# Mutating a nanobody against an ArsR family transcriptional regulator

Target, an ArsR family transcriptional regulator from a Deltaproteobacteria bacterium: MAELDRGEIAEILRVIGHPIRLRILELLLEDDACVKNIWSCLDIPQAKASQHLAILRNKGIVSARREGTMMRYWVSDPRIKGVLNALGLTGR

Starting nanobody, numbered sequentially rather than by an antibody scheme: QVQLVESGGGLVQAGGSLRLSCAASGRTDNIYLYGWFRQAPGKERESVAAIMRRSGTTHYADSVKGRFTISRDNSKNTVYLQMNSLKPEDTAVYYCAARARYETNPGVSKRYWGQGTQVTVSS

A model of the two together, with the target as the first chain:
Amino acid sequence: MAELDRGEIAEILRVIGHPIRLRILELLLEDDACVKNIWSCLDIPQAKASQHLAILRNKGIVSARREGTMMRYWVSDPRIKGVLNALGLTGR
Amino acid sequence: QVQLVESGGGLVQAGGSLRLSCAASGRTDNIYLYGWFRQAPGKERESVAAIMRRSGTTHYADSVKGRFTISRDNSKNTVYLQMNSLKPEDTAVYYCAARARYETNPGVSKRYWGQGTQVTVSS
């Protein structure tokens, strides 16, 4: 039986506990049309979006792949969808 | 509050075209992103297209790129989806959606949904 690492979980919660990062995660999970141009769908400057995406990538919460001239992002930590659903940030 | 009302759905033969409309009312100035989603029977709702309210920048799902065009008319608070070269797999209930930003609560993005309009593409 795997034991929970509460320190790791706390860090994940701390990293996602930012308004902009929560909005990024919501869009990546529900707005597939936006995943290649996430900053335009967030209505914030690209540099600011990149800053928050880097934070999420560094913690393994989000991954990215180059597709032509654009970057495609996705949520790579399987726990995130459940957390956002429980908080009412995804779905109706 | 924002209300969204879709129209323009119907039955069309494969290869045909339809134009969906979505009229937004209420506090529309807070809207920054319009979108169209669809849900086929037994499938999860999926995003189809999105348009930034101010800039007009558009985004499309790969499955509809080149066939569907999203547009908006901010003077009428209306967003459109032009659907060309329709295929039976495009059959779904199409939903208009809007995202609004609230300055007093920046961590909460409100998302509003219309009631949906049925599109059926027969072979």

All structures and effects on binding described here were computed predictions, not laboratory measurements.

## Candidate 1: position 104

The nanobody with serine in place of Thr104 was compared with the starting design, the first baseline, and its predicted binding was about equivalent. Neither side chain at this CDR3 position kept steady contact with the target, so the missing methyl group probably mattered little. The mutation was not kept.

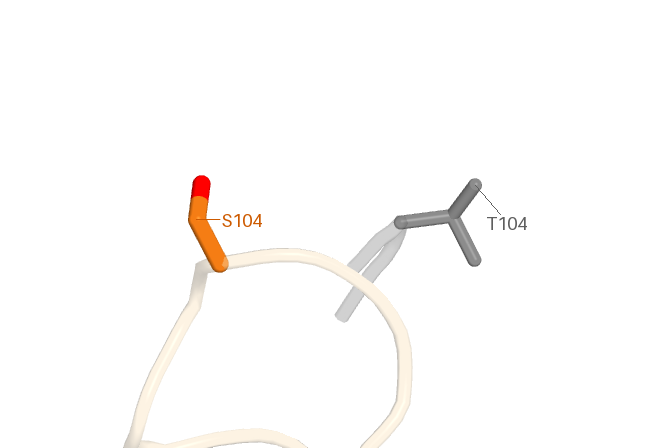
Serine in place of Thr104, with the old binder laid onto the new pose and no target residue near enough to draw; close-ups show old side chains gray, new ones orange and target residues blue. These views use one predicted model apiece and draw its polar contacts as dashes; the text follows the consensus of the predictions, so the two can differ.

## Candidate 2: positions 32, 99 and 109

With phenylalanine in place of Tyr32, tyrosine in place of Arg99 and threonine in place of Ser109, predicted binding fell. In the baseline, CDR1's Tyr32 hydrogen-bonded to target Arg23. In CDR3, Arg99 formed salt bridges with target Glu26 and Asp31, and Ser109 hydrogen-bonded to that same glutamate. Losing the Tyr32 hydroxyl may have hurt, but the candidate could not be placed reliably on the target, and no mutation was isolated. The baseline stayed.

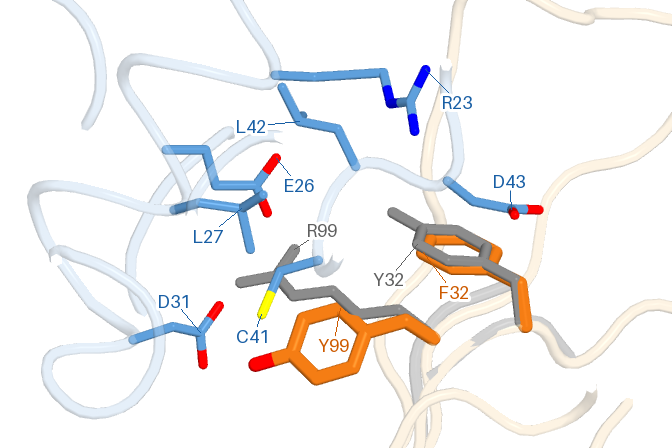
Phenylalanine in place of Tyr32 and tyrosine in place of Arg99, laid onto the earlier pose, with target Arg23, Glu26, Asp31 and Leu42.

## Candidate 3: positions 52, 99 and 105

Against the baseline, asparagine in place of Met52, tyrosine in place of Arg99 and serine in place of Asn105 won on predicted binding by a wide margin. In CDR2, Met52 had rested against target Ser40, Cys41 and Asp43; Asn52 instead hydrogen-bonded to Asp43 and the Ser40 backbone, plausibly a better match for this polar patch.

Binder Tyr99 gave up arginine's salt bridges and its contact with target Leu27, but lay against target Arg23 and hydrogen-bonded to Asp31. Binder Arg101 also no longer sat near the like charge of Arg23. Position 105 made no steady contact before or after. The credit could not be divided, and all three mutations entered the new baseline.

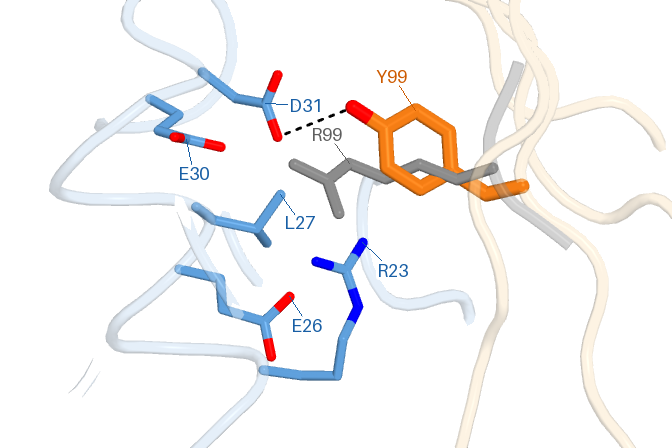
Tyrosine in place of Arg99, with target Arg23, Glu26, Leu27, Glu30 and Asp31.

## Candidate 4: positions 32, 33 and 111

The candidate with lysine in place of Tyr32, methionine in place of Leu33 and histidine in place of Arg111 was weighed against the baseline, and its predicted binding was far worse. Tyr32 had leaned on target Leu42 and Asp43, Leu33 had covered target Cys41, and Arg111 had paired with target Glu30 and Asp31. No dependable pose emerged. Lysine may have repelled target Arg23, while a mostly neutral histidine would replace salt bridges poorly. Nothing was kept.

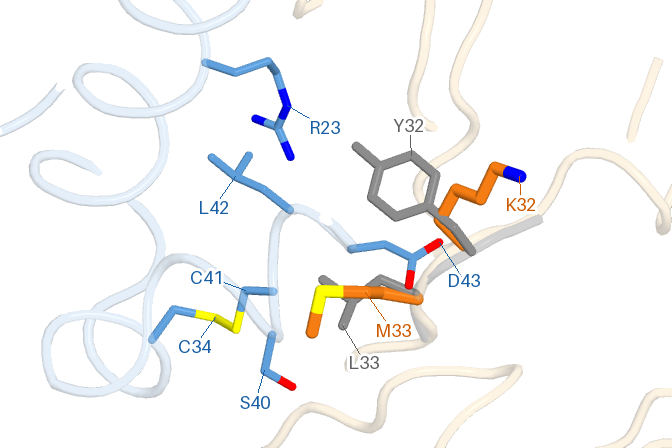
Lysine in place of Tyr32 and methionine in place of Leu33, laid onto the earlier pose, with target Arg23, Cys41, Leu42 and Asp43.

## Candidate 5: positions 32 and 101

With lysine in place of both Tyr32 and Arg101, modelled binding dropped sharply, and the baseline held. Lysine preserved the charge that CDR3's Arg101 had used to pair with target Asp43, so suspicion fell more on position 32. The pose was too uncertain to check this.

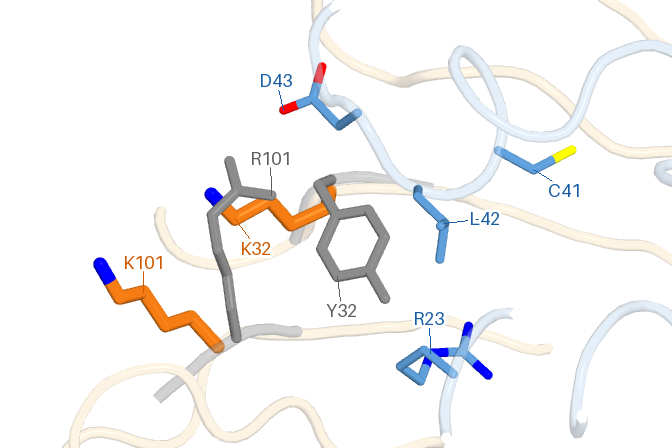
Lysine in place of Tyr32 and Arg101, laid onto the earlier pose, with target Arg23, Cys41, Leu42 and Asp43.

## Candidate 6: positions 57, 101 and 106

Asparagine in place of Thr57, alanine in place of Arg101 and glycine in place of Pro106 lost to the baseline on predicted binding. Alanine removed the salt bridge to target Asp43, while binder positions 57 and 106 stayed at the fringe of the interface. In the framework, Ser47 gained a hydrogen bond to target Asp31, and Asp62 lost its salt bridge to target Arg72. Lost charge pairing or a floppier, glycine-containing CDR3 could have contributed. The set was dropped.

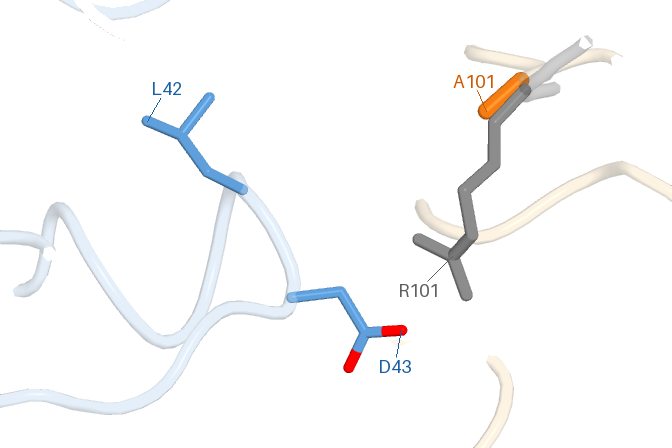
Alanine in place of Arg101, with target Leu42 and Asp43.

## Candidate 7: positions 33, 57 and 111

A candidate carrying threonine in place of Leu33, aspartate in place of Thr57 and serine in place of Arg111 was assessed, and its computed binding was far worse than the baseline's. It had no trustworthy pose and was discarded. Serine could not reproduce the salt bridges to target Glu30 and Asp31, and threonine offered less hydrophobic surface for target Cys41, but either explanation was only an inference.

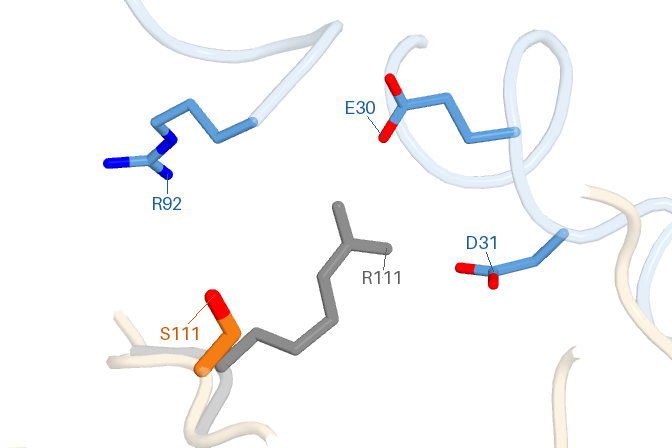
Serine in place of Arg111, laid onto the earlier pose, with target Glu30, Asp31 and Arg92.

## Candidate 8: positions 32, 59 and 99

With glutamine in place of Tyr32, threonine in place of His59 and arginine in place of Tyr99, predicted binding fell steeply. CDR2's His59 had nestled against target Ala33, Asn37 and Cys41 while hydrogen-bonding to Ser40, a reach the shorter threonine probably lacked. Each mutation removed a ring from the interface, however, and the new contacts could not be established. The baseline remained.

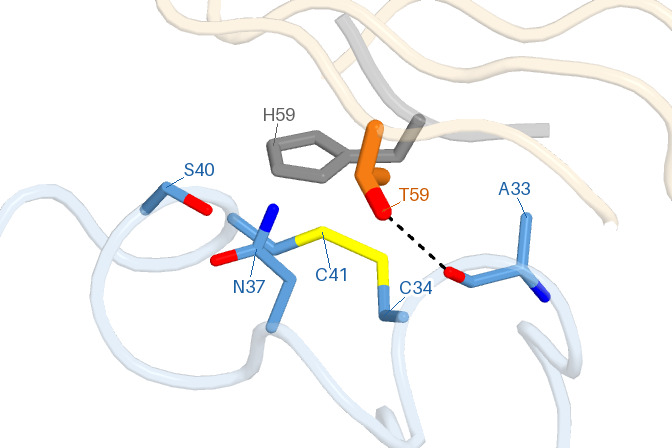
Threonine in place of His59, with target Ala33, Cys34, Asn37, Ser40 and Cys41.

## Candidate 9: positions 50 and 101

Against the baseline, lysine in place of both Ala50 and Arg101 was predicted to lose heavily on binding. CDR2's Ala50 had only grazed target Cys34 and Cys41, whereas Lys50 pressed on Cys34 and formed salt bridges with target Glu30 and Asp31. Lys101 still paired with target Asp43.

However, framework Phe37 lost its contact with target Asp31, and framework Ser47 lost its hydrogen bonds to the target backbone at Asp32 and Ala33. The long Lys50 may have disturbed a close fit worth more than the added salt bridges. Neither mutation was kept.

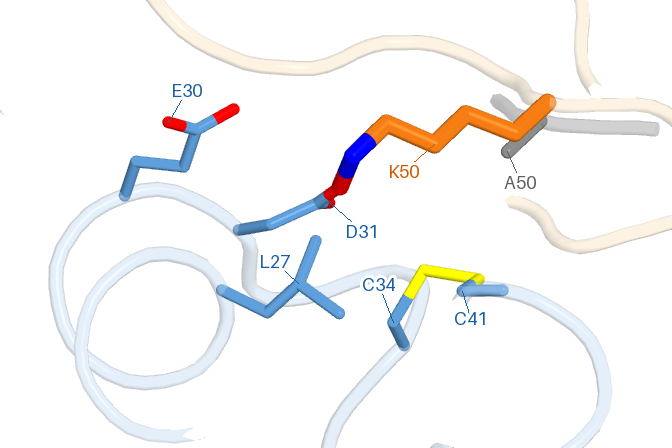
Lysine in place of Ala50, with target Leu27, Glu30, Asp31, Cys34 and Cys41.

## Candidate 10: positions 33, 59 and 109

The combination of histidine in place of Leu33, glutamine in place of His59 and tryptophan in place of Ser109 was compared with the baseline, and its predicted binding was much worse. Leu33 and His59 had both touched target Cys41, and Ser109 had hydrogen-bonded to target Arg23. Poorer packing around the cysteine or crowding by tryptophan was plausible, though no reliable pose showed either. The baseline stood.

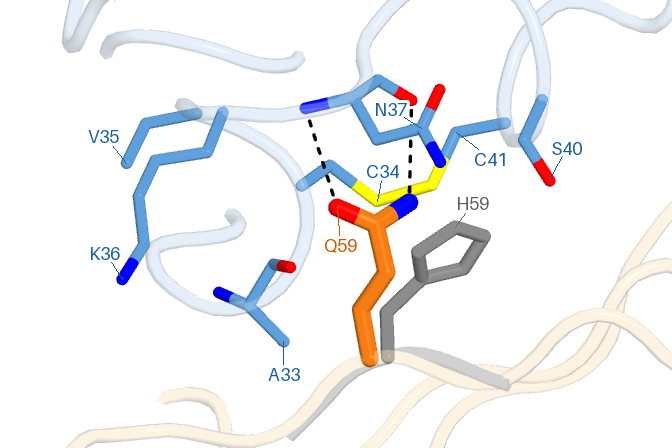
Glutamine in place of His59, with target Ala33, Asn37, Ser40, Cys41 and their neighbors.

## Candidate 11: position 32

With glycine in place of Tyr32, expected binding plunged and the pose became uncertain. This single mutation showed that the position mattered in its own right. Glycine removed both the ring that lay against target Leu42 and Asp43 and the hydroxyl available to target Arg23, and it may also have loosened CDR1. Tyrosine stayed.

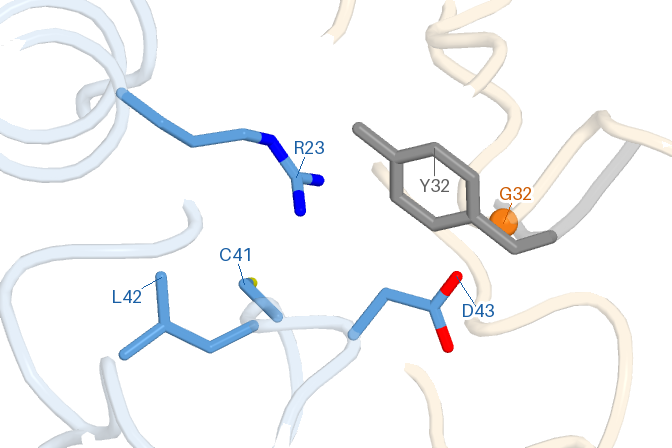
Glycine in place of Tyr32, with target Arg23, Cys41, Leu42 and Asp43.

## Candidate 12: position 101

Isoleucine in place of Arg101 beat the baseline on predicted binding. The salt bridge to target Asp43 disappeared, and isoleucine merely brushed target Arg23. Binder Ser47 traded its hydrogen bond to the backbone of target Asp32 for packing against that residue. These contacts did not explain the gain, but the salt bridge was evidently dispensable here. This became the baseline.

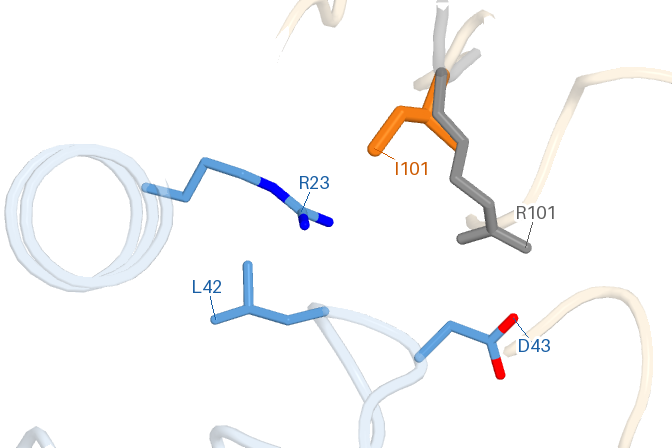
Isoleucine in place of Arg101, with target Arg23, Leu42 and Asp43.

## Candidate 13: positions 101 and 106

The candidate with arginine in place of Ile101 and phenylalanine in place of Pro106 was set against that baseline, and its predicted binding was better. Arg101 regained its salt bridge with target Asp43 and hydrogen-bonded to the backbone of target Leu42. Where proline had made no lasting contact, Phe106 settled against target Arg23, Leu42 and Ile44.

Only Phe106 distinguished this sequence from candidate 3, so it earned the credit for the advance over that design, probably by covering hydrophobic surface with its broad ring. Both mutations were carried forward.

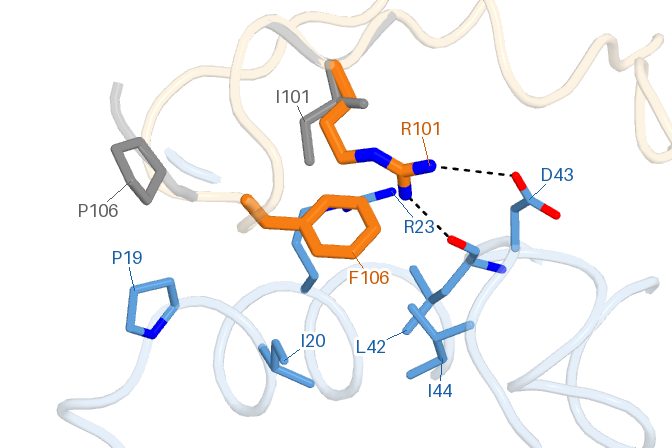
Phenylalanine in place of Pro106 and arginine in place of Ile101, the old binder laid onto the new pose, with target Arg23, Leu42, Asp43 and Ile44.

## Candidate 14: positions 33, 57 and 109

With proline in place of Leu33, valine in place of Thr57 and lysine in place of Ser109, modelled binding fell a long way. No convincing pose was found. Proline might have distorted CDR1 beside Tyr32 and weakened the contact with target Cys41, while lysine would have put positive charge near target Arg23. None was adopted.

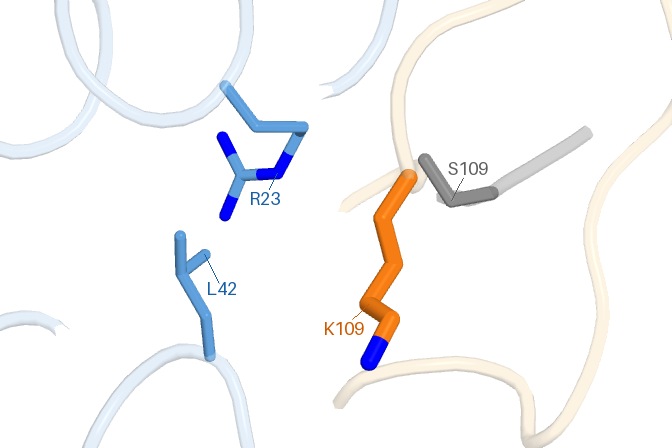
Lysine in place of Ser109, laid onto the earlier pose, with target Arg23 and Leu42.

## Candidate 15: positions 52, 53 and 110

Against the baseline, glycine in place of Asn52, tryptophan in place of Arg53 and arginine in place of Lys110 lost badly on predicted binding. Glycine gave up the hydrogen bonds to target Ser40 and Asp43, and binder Tyr99 lost its bond to target Asp31. Positions 53 and 110 had no steady contact either way, which made position 52 the likeliest cause without proving it. The baseline was unchanged.

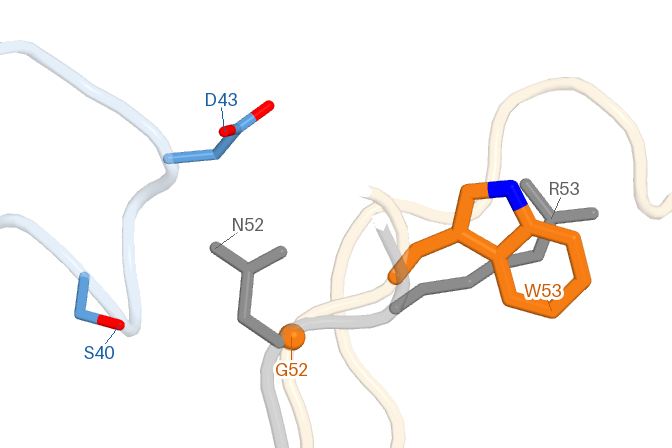
Glycine in place of Asn52 and tryptophan in place of Arg53, with target Ser40 and Asp43.

## Candidate 16: positions 57 and 107

The candidate with tyrosine in place of Thr57 and leucine in place of Gly107 was evaluated, and its predicted binding roughly matched the baseline's. Both original residues had only skimmed the target. Tyr57 rested on target Asn37 and Ser40 and hydrogen-bonded to the former, and Leu107 met target Pro19. Binder Phe106 lost contact with target Ile44, however, which may have offset these additions. Neither mutation was retained.

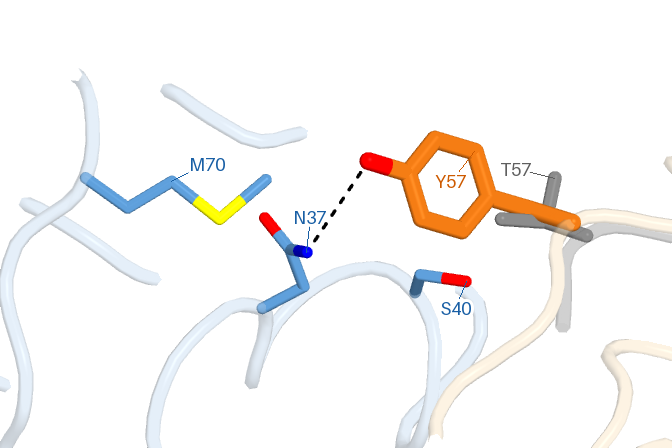
Tyrosine in place of Thr57, with target Asn37, Ser40 and Met70.

## Candidate 17: positions 32 and 101

With arginine in place of Tyr32 and tyrosine in place of Arg101, computed binding dropped greatly, and the complex could not be modelled with confidence. Position 101 had already accepted an uncharged residue, so the stronger suspect was position 32, where a positive charge replaced a ring beside target Arg23. The baseline held.

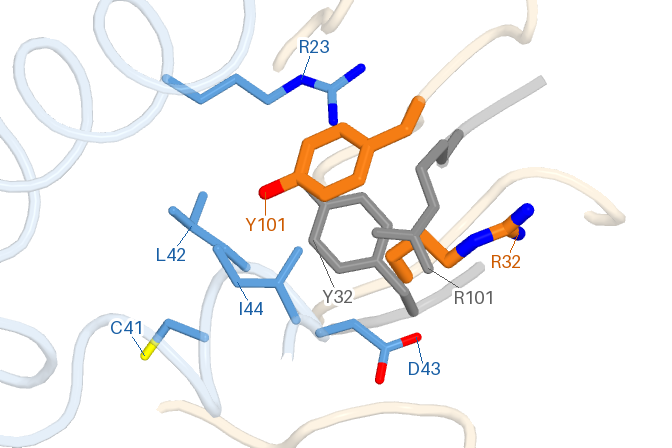
Arginine in place of Tyr32 and tyrosine in place of Arg101, with target Arg23, Cys41, Leu42, Asp43 and Ile44.

## Candidate 18: positions 57, 101 and 106

Isoleucine in place of Thr57, leucine in place of Arg101 and methionine in place of Phe106 were predicted to lose to the baseline on binding. Ile57 reached target Trp39, but Leu101 gave up the bonds to target Leu42 and Asp43. Met106 left the patch phenylalanine had covered and only lightly touched target Pro19. Since isoleucine had done well at 101, the missing ring seemed the likelier cause. The mutations were dropped.

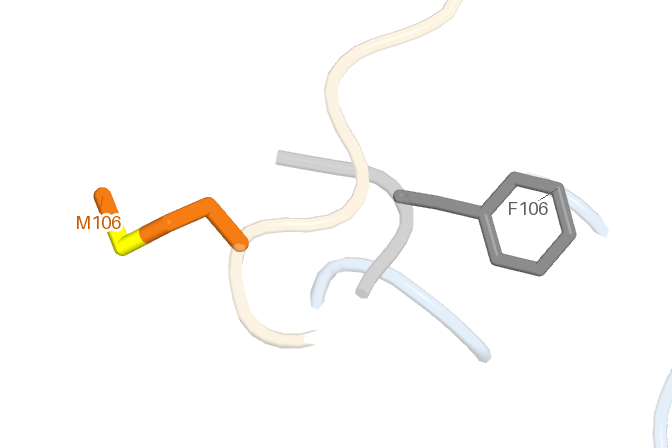
Methionine in place of Phe106, the old binder laid onto the new pose, with no target residue near enough to draw.

## The resulting design and what the target favored

Candidate 13 was the best overall, with a confidently modelled interface and far better predicted binding than the start. It carried asparagine in place of Met52, tyrosine in place of Arg99, serine in place of Asn105 and phenylalanine in place of Pro106.

Final sequence: QVQLVESGGGLVQAGGSLRLSCAASGRTDNIYLYGWFRQAPGKERESVAAINRRSGTTHYADSVKGRFTISRDNSKNTVYLQMNSLKPEDTAVYYCAAYARYETSFGVSKRYWGQGTQVTVSS

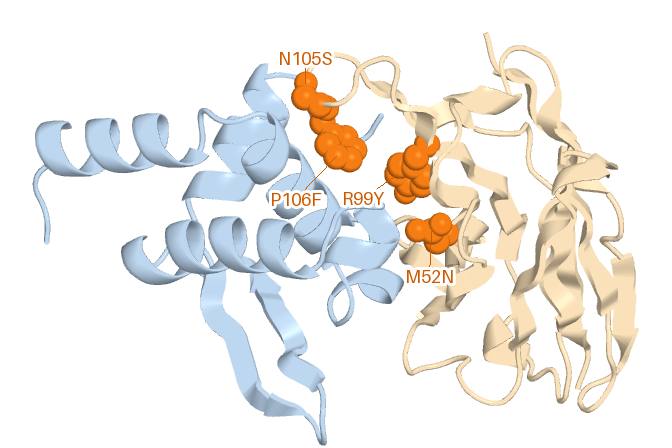
The whole final complex, with the target pale blue, the binder pale orange and side chains that differ from the start as orange spheres.

The predictions most clearly favored aromatic side chains around target Arg23 and Leu42: tyrosine at binder position 32, which both packed and hydrogen-bonded, and phenylalanine at 106. With less certainty, because these positions changed only in groups, they favored a hydrophobic Leu33 and the His59 ring against target Cys41, and a compact, polar Asn52 for target Ser40 and Asp43. The target's acidic Glu30 and Asp31 were met by the binder's positive Arg111, with Tyr99 hydrogen-bonding to the aspartate.

Framework contacts also seemed worth preserving, including Ser47 against target residues 31 to 33 and Trp113 against target Arg92. Binder position 101 accepted arginine or isoleucine, and extra contacts from 57 and 107 brought no net predicted gain.

The predictions disfavored every candidate that replaced binder Tyr32, Leu33, His59 or Arg111, as well as those with glycine at 52 or lysine at 50. Overall, they favored well-placed rings and hydrogen bonds over salt bridges added at the expense of the existing fit.